# A minibinder on the strand face of a Streptomyces UPF0145 protein

A phenylalanine on one of the target's strands sat in the middle of this site, with both the first and third helices of a 64-residue minibinder resting against it. The target was the UPF0145 protein SAMN05444716_10488 from Streptomyces, possibly just one domain of it. All structures and outcomes here were computed, and none was checked by experiment.

Target sequence: MDIEDFGGGPSAEAEVLVVTTDDVPGRRVARVVGEVFGLTVRSRNLGSQIGSGIKSMFGGELRGLSKTLAETRAQAVERLIEQARARGANAVLAMRYEVSTADFGTEVCAYGTAVVLVDADS

Starting binder: MDPQEIFELYRAIRRVIDSSMDPEEKKRELRRLIRIGEANVDDAASPENLKASIEIAREYLASL

That phenylalanine was target F37. Binder helix 1 covered it along with target C109 and Y111, and reached the acidic E35 and E107. Binder helix 3 ran from target R79 across L39 and V41 to F104 in a loop. Each design was made from the running best and compared with it.

## The strand face

The first design, I to T at position 56, came out behind in the prediction. Binder I56 had rested on target L39, V41 and E107, whereas the threonine version could not be placed reliably. A hydroxyl was probably unwelcome on this largely nonpolar patch.

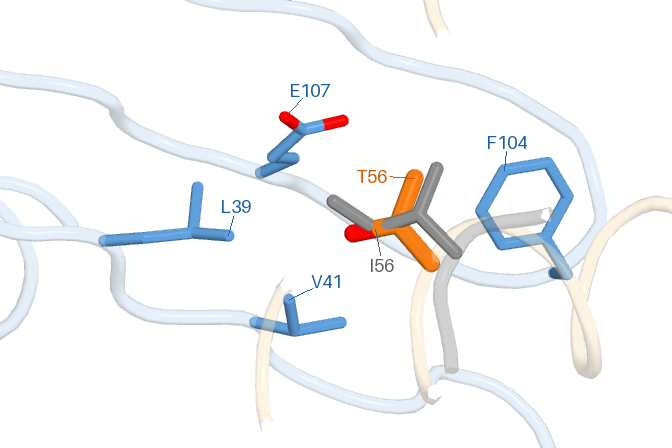
I to T at position 56 near target L39, V41 and E107, with the old side chain gray, the new one orange and target residues blue. These views use one predicted model apiece and draw its polar contacts as dashes; the text counts only contacts that most of the models share.

S to R at position 53 fell far behind. The binder's serine had only grazed target L39, and with arginine the binding mode became uncertain. There may have been no room for a long, charged side chain.

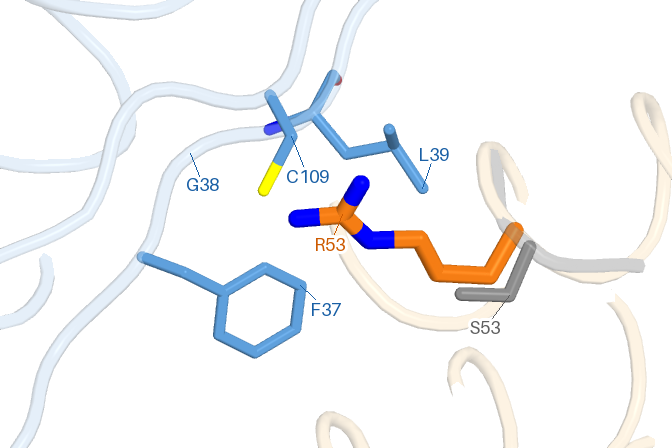
S to R at position 53, laid onto the earlier design's pose, beside target F37, G38 and L39.

The prediction also put R to F at position 11 behind. Binder R11 had formed a salt bridge with target E35, which a phenyl ring cannot do, and no dependable placement emerged.

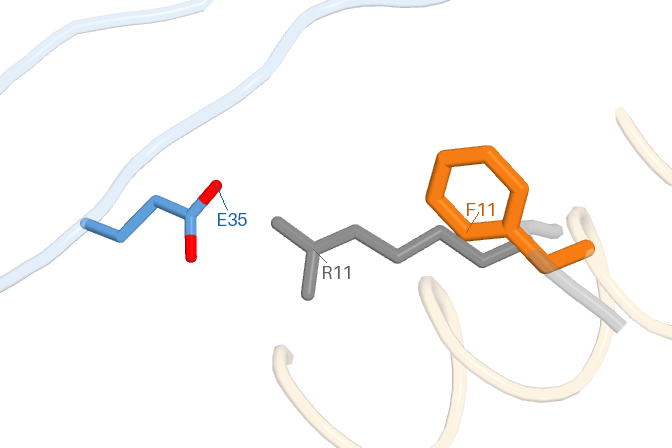
R to F at position 11, with target E35.

I to V at position 56 came out ahead and became the running best. Valine kept the contact with target E107 but drew back from L39 and V41, so the contacts alone did not explain the gain. Since valine and threonine are similar in size, the position seemed to suit a small, nonpolar side chain.

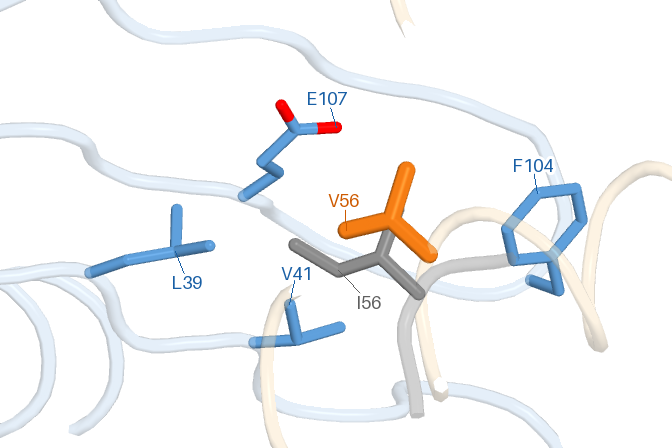
I to V at position 56, with target L39, V41 and E107.

## The rim and the F104 loop

Q to E at position 4, together with Y to H at position 60, moved ahead in the prediction, and both were carried forward. Binder Q4 had merely brushed target E35, while the glutamate paired with target R87. Binder H60 settled against target F104, which the tyrosine had hardly reached in the running best. Either mutation, or both, could have supplied the gain.

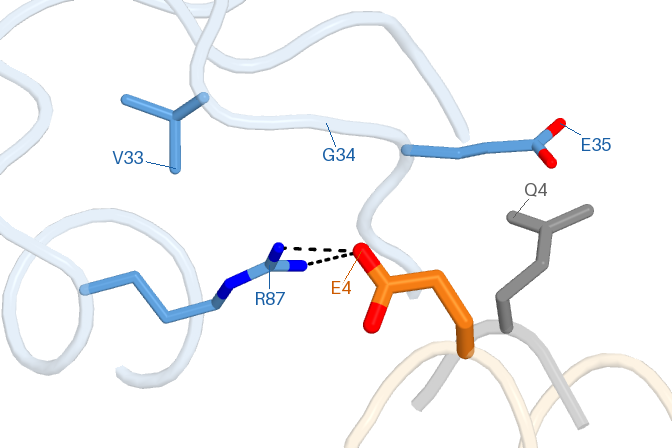
Q to E at position 4, with target E35 and R87.

S to A at position 53 came out behind. The serine had lightly touched target F37 and L39; alanine grazed only L39, and binder Y10 lost its hold on F37. With both smaller and larger replacements faring worse, serine may have helped set the local packing.

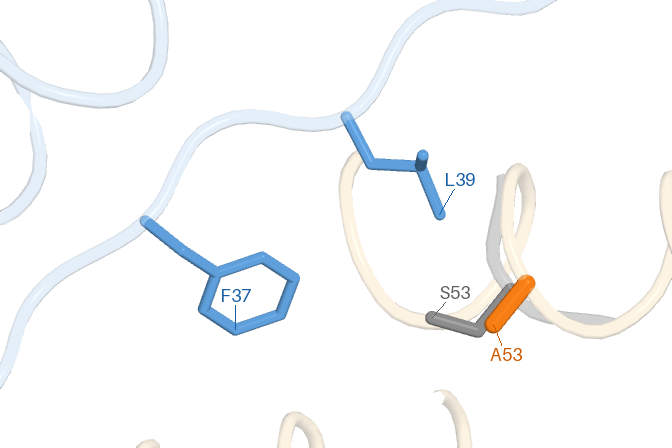
S to A at position 53, with target F37 and L39.

With R to H at position 14, the design dropped far behind. Histidine still touched and hydrogen-bonded to target E107, but the arginine's salt bridge was gone, and binder H60 came away from target F104. A short, mostly neutral ring was apparently a poor substitute for a long cation.

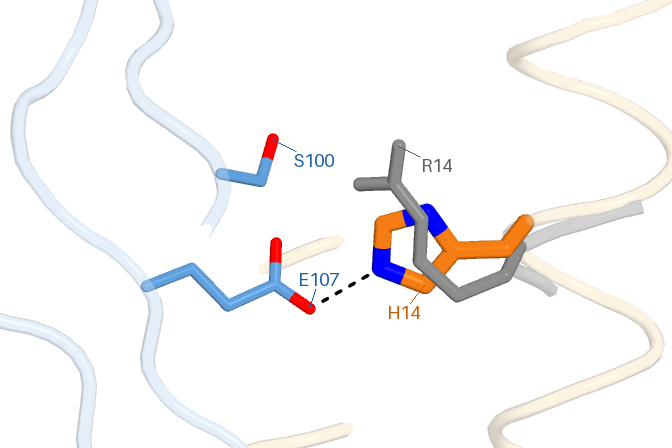
R to H at position 14, with target S100 and E107.

H to S at position 60 ended up behind as well. Serine scarcely reached target F104, where the histidine ring had packed, and binder E48 now lay near the like-charged target E82. Either change could have contributed.

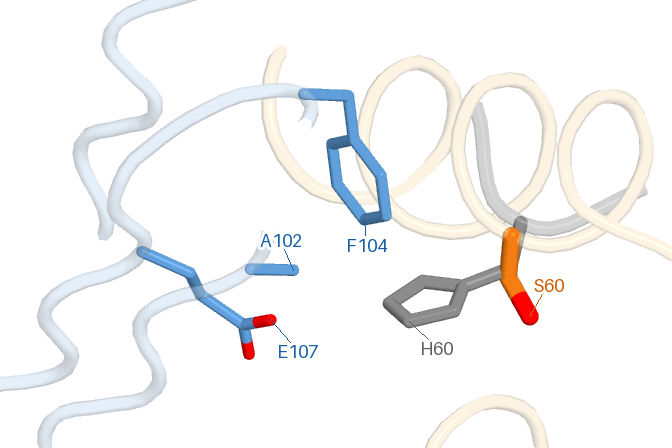
H to S at position 60, with target A102, F104 and E107.

P to V at position 3 with K to H at position 51 came out about level, and neither was kept. Valine touched target F37 and Q83 in place of the proline's Q83 and R87, while position 51 made no lasting contact either way. Binder S46 gained a hydrogen bond and packing with target Q83, but binder Y10 left target F37 and binder E48 lost its salt bridge to target R79. The gains and losses may have cancelled.

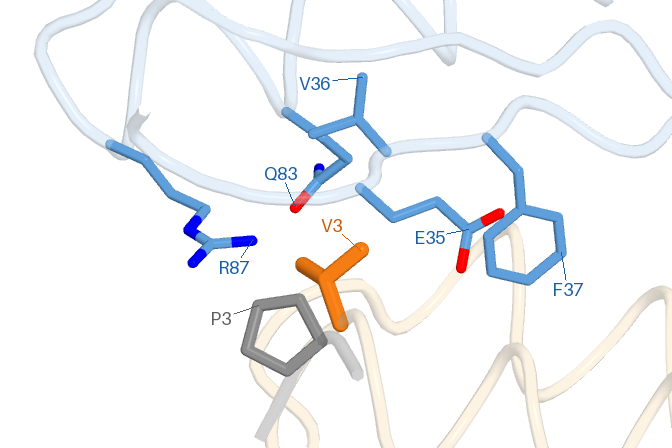
P to V at position 3, with target F37, Q83 and R87.

E to L at position 59 pulled ahead in the prediction and joined the running best. The glutamate had lain against target F104, and leucine packed on both F104 and V41. Replacing a carboxylate with hydrocarbon plausibly suited these greasy neighbours.

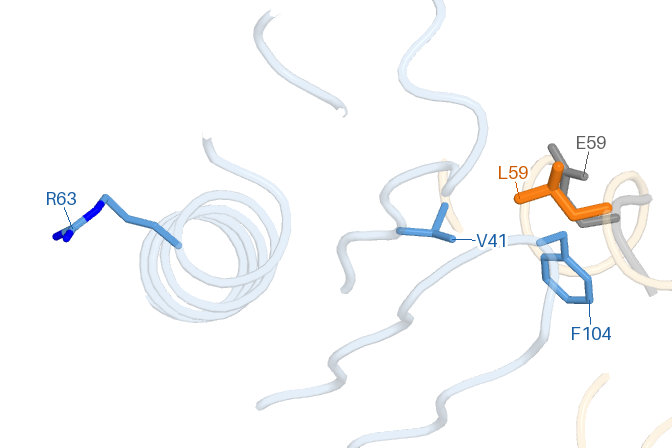
E to L at position 59, with target V41, R63 and F104.

## Around F37 and E35

N to L at position 49 came out behind. Binder N49 had packed on target F37 and hydrogen-bonded to the backbone of F37 and L39. Leucine spread over target F37, G38, L39 and Q83, and binder V56 regained target L39, but the hydrogen bonds disappeared. Extra packing apparently could not compensate for leaving backbone groups without a partner.

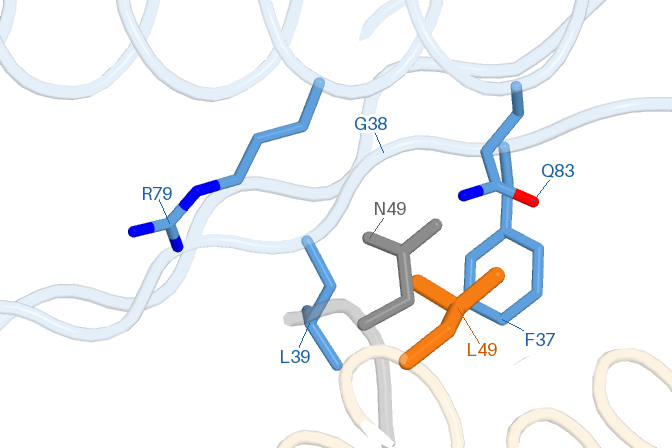
N to L at position 49, with target F37, G38, L39 and Q83.

F to W at position 7 made little difference to the prediction and was not retained. Tryptophan covered target E35, F37, C109 and Y111 just as phenylalanine had. It added a hydrogen bond to E35 while binder R11 lost its salt bridge there, perhaps an even trade.

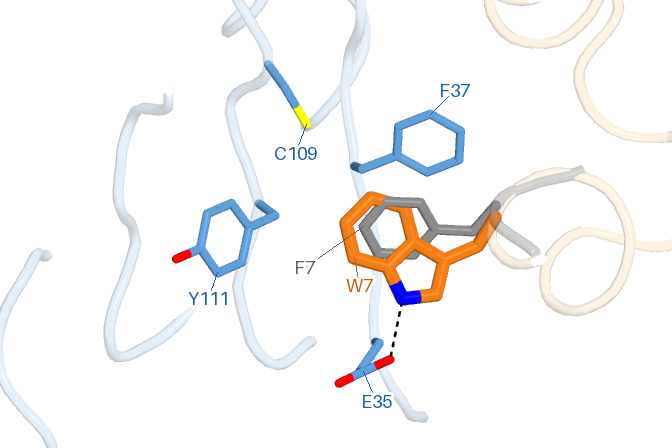
F to W at position 7, with target E35, F37, C109 and Y111.

F to H at position 7 slipped behind. The smaller, more polar ring held on to target E35 and F37 but no longer packed on C109 or Y111. Filling this patch seemed to take a large hydrophobic ring.

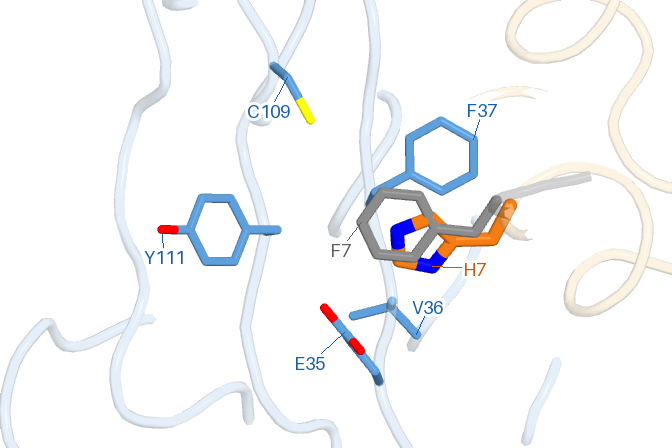
F to H at position 7, with target F37, C109 and Y111.

A design combining E to Y at position 4 and Y to V at position 10 landed far behind, with no trustworthy model of the complex. It gave up binder E4's salt bridge to target R87, as well as binder Y10's packing on target F37, L39, E107 and C109 and its hydrogen bond to E107. Removing so central a ring looked costly, but the two mutations were not tested separately.

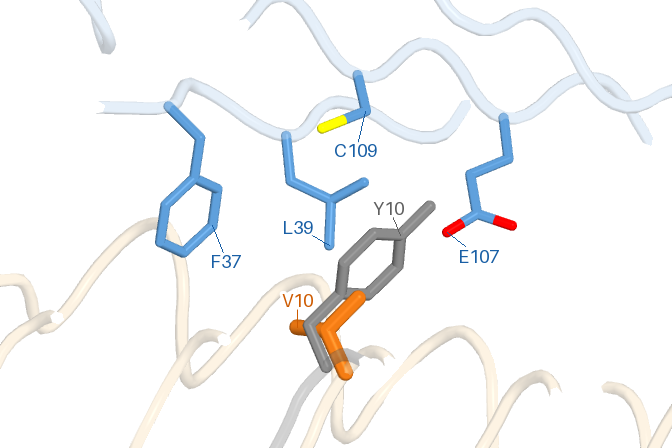
Y to V at position 10, with target F37, L39, E107 and C109.

R to H at position 11 came out behind in the prediction. Histidine found no stable partner in place of the salt bridge to target E35, and binder F7 lost contact with target Y111. As with phenylalanine here, a ring seemed unable to replace arginine's reach and charge.

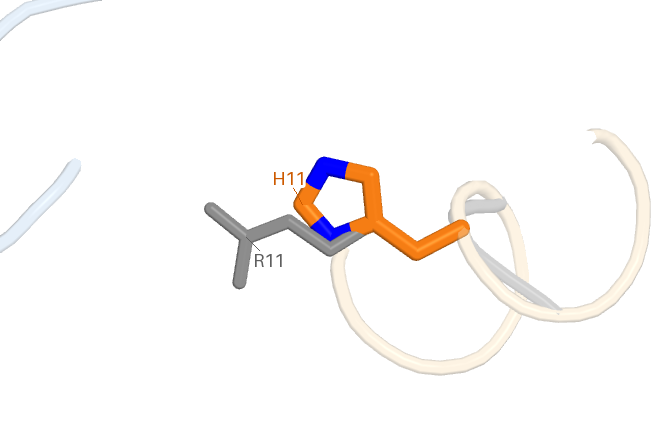
R to H at position 11, with the old binder laid onto the new pose and no target residue close enough to draw.

## The helical flank

P to G at position 3 came out ahead and was carried into the running best. Proline had packed on target Q83 and R87, whereas glycine only skimmed F37 and Q83. The contacts did not account for this, although a less bulky, more flexible start to helix 1 may have helped it settle.

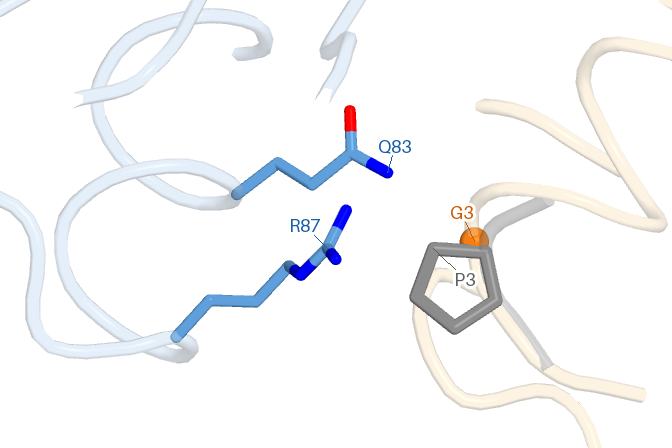
P to G at position 3, with target Q83 and R87.

N to H at position 49 finished far behind. Histidine packed on target F37, G38, L39 and R79 and kept the hydrogen bond to the F37 backbone, but lost the one to L39. Binder Y10 also left target F37, and binder E48 let go of target R79. Like leucine, it touched more of the target without reproducing asparagine's backbone bonding, and its bulk may have displaced its neighbours.

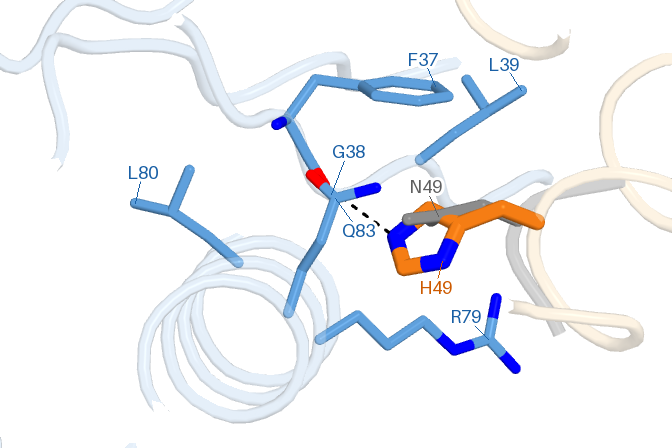
N to H at position 49, with target F37, G38, L39 and R79.

E to D at position 48 stayed roughly even in the prediction, so glutamate remained. Aspartate still packed on target R79, but lost the salt bridge and sat near the acidic target E82. That ion pair therefore seemed to matter little.

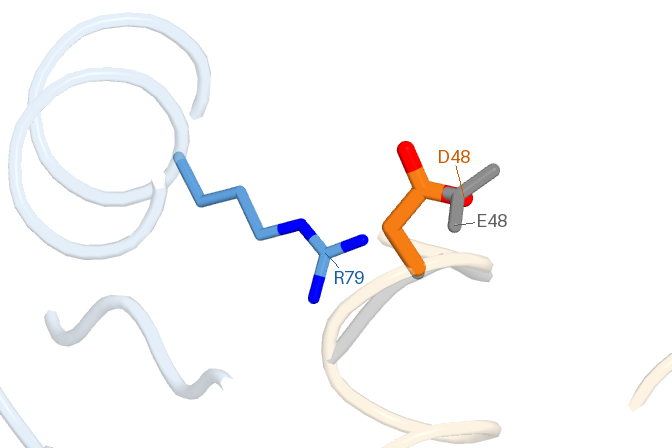
E to D at position 48, with target R79.

## What the target wants from a binder

The best design overall carried P to G at position 3, Q to E at 4, I to V at 56, E to L at 59 and Y to H at 60. It came out far ahead of the starting binder, with a confidently predicted interface. In this model, binder V56 touched target V41 and E107, while binder L59, H60 and S63 gathered on target F104.

Final binder: MDGEEIFELYRAIRRVIDSSMDPEEKKRELRRLIRIGEANVDDAASPENLKASIEVARLHLASL

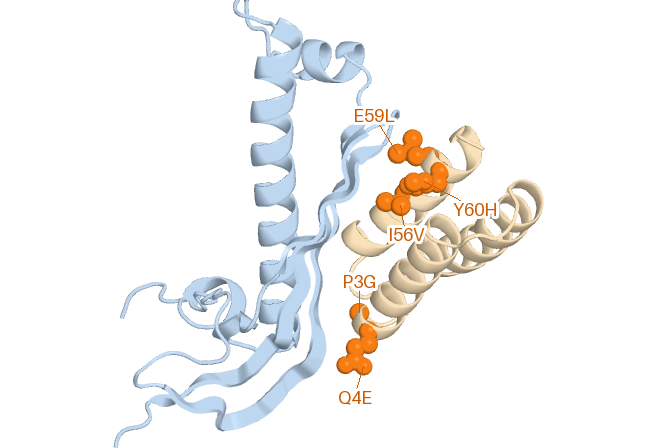
The final complex, with the target pale blue, the binder pale orange and side chains that differ from the start as orange spheres.

On helix 1, the predictions favored a large hydrophobic ring at position 7, either F or W, over target F37, C109 and Y111. They favored arginines at 11 and 14, facing target E35 and E107. Tyrosine at 10 and glutamate at 4, opposite target R87, belonged to the preferred interface too, though neither was varied alone. Glycine was preferred to proline at 3.

On helix 3, the predictions favored asparagine at 49 for the backbone of target F37 and L39, serine at 53, and a small nonpolar residue at 56. Toward target F104, they preferred leucine at 59 and histidine over serine at 60. Either acid served at 48.

The predictions argued against histidine at 7, rings in place of the arginines, threonine at 56, and arginine or alanine at 53. They also disfavored trading the backbone hydrogen bonds at 49 for more packing.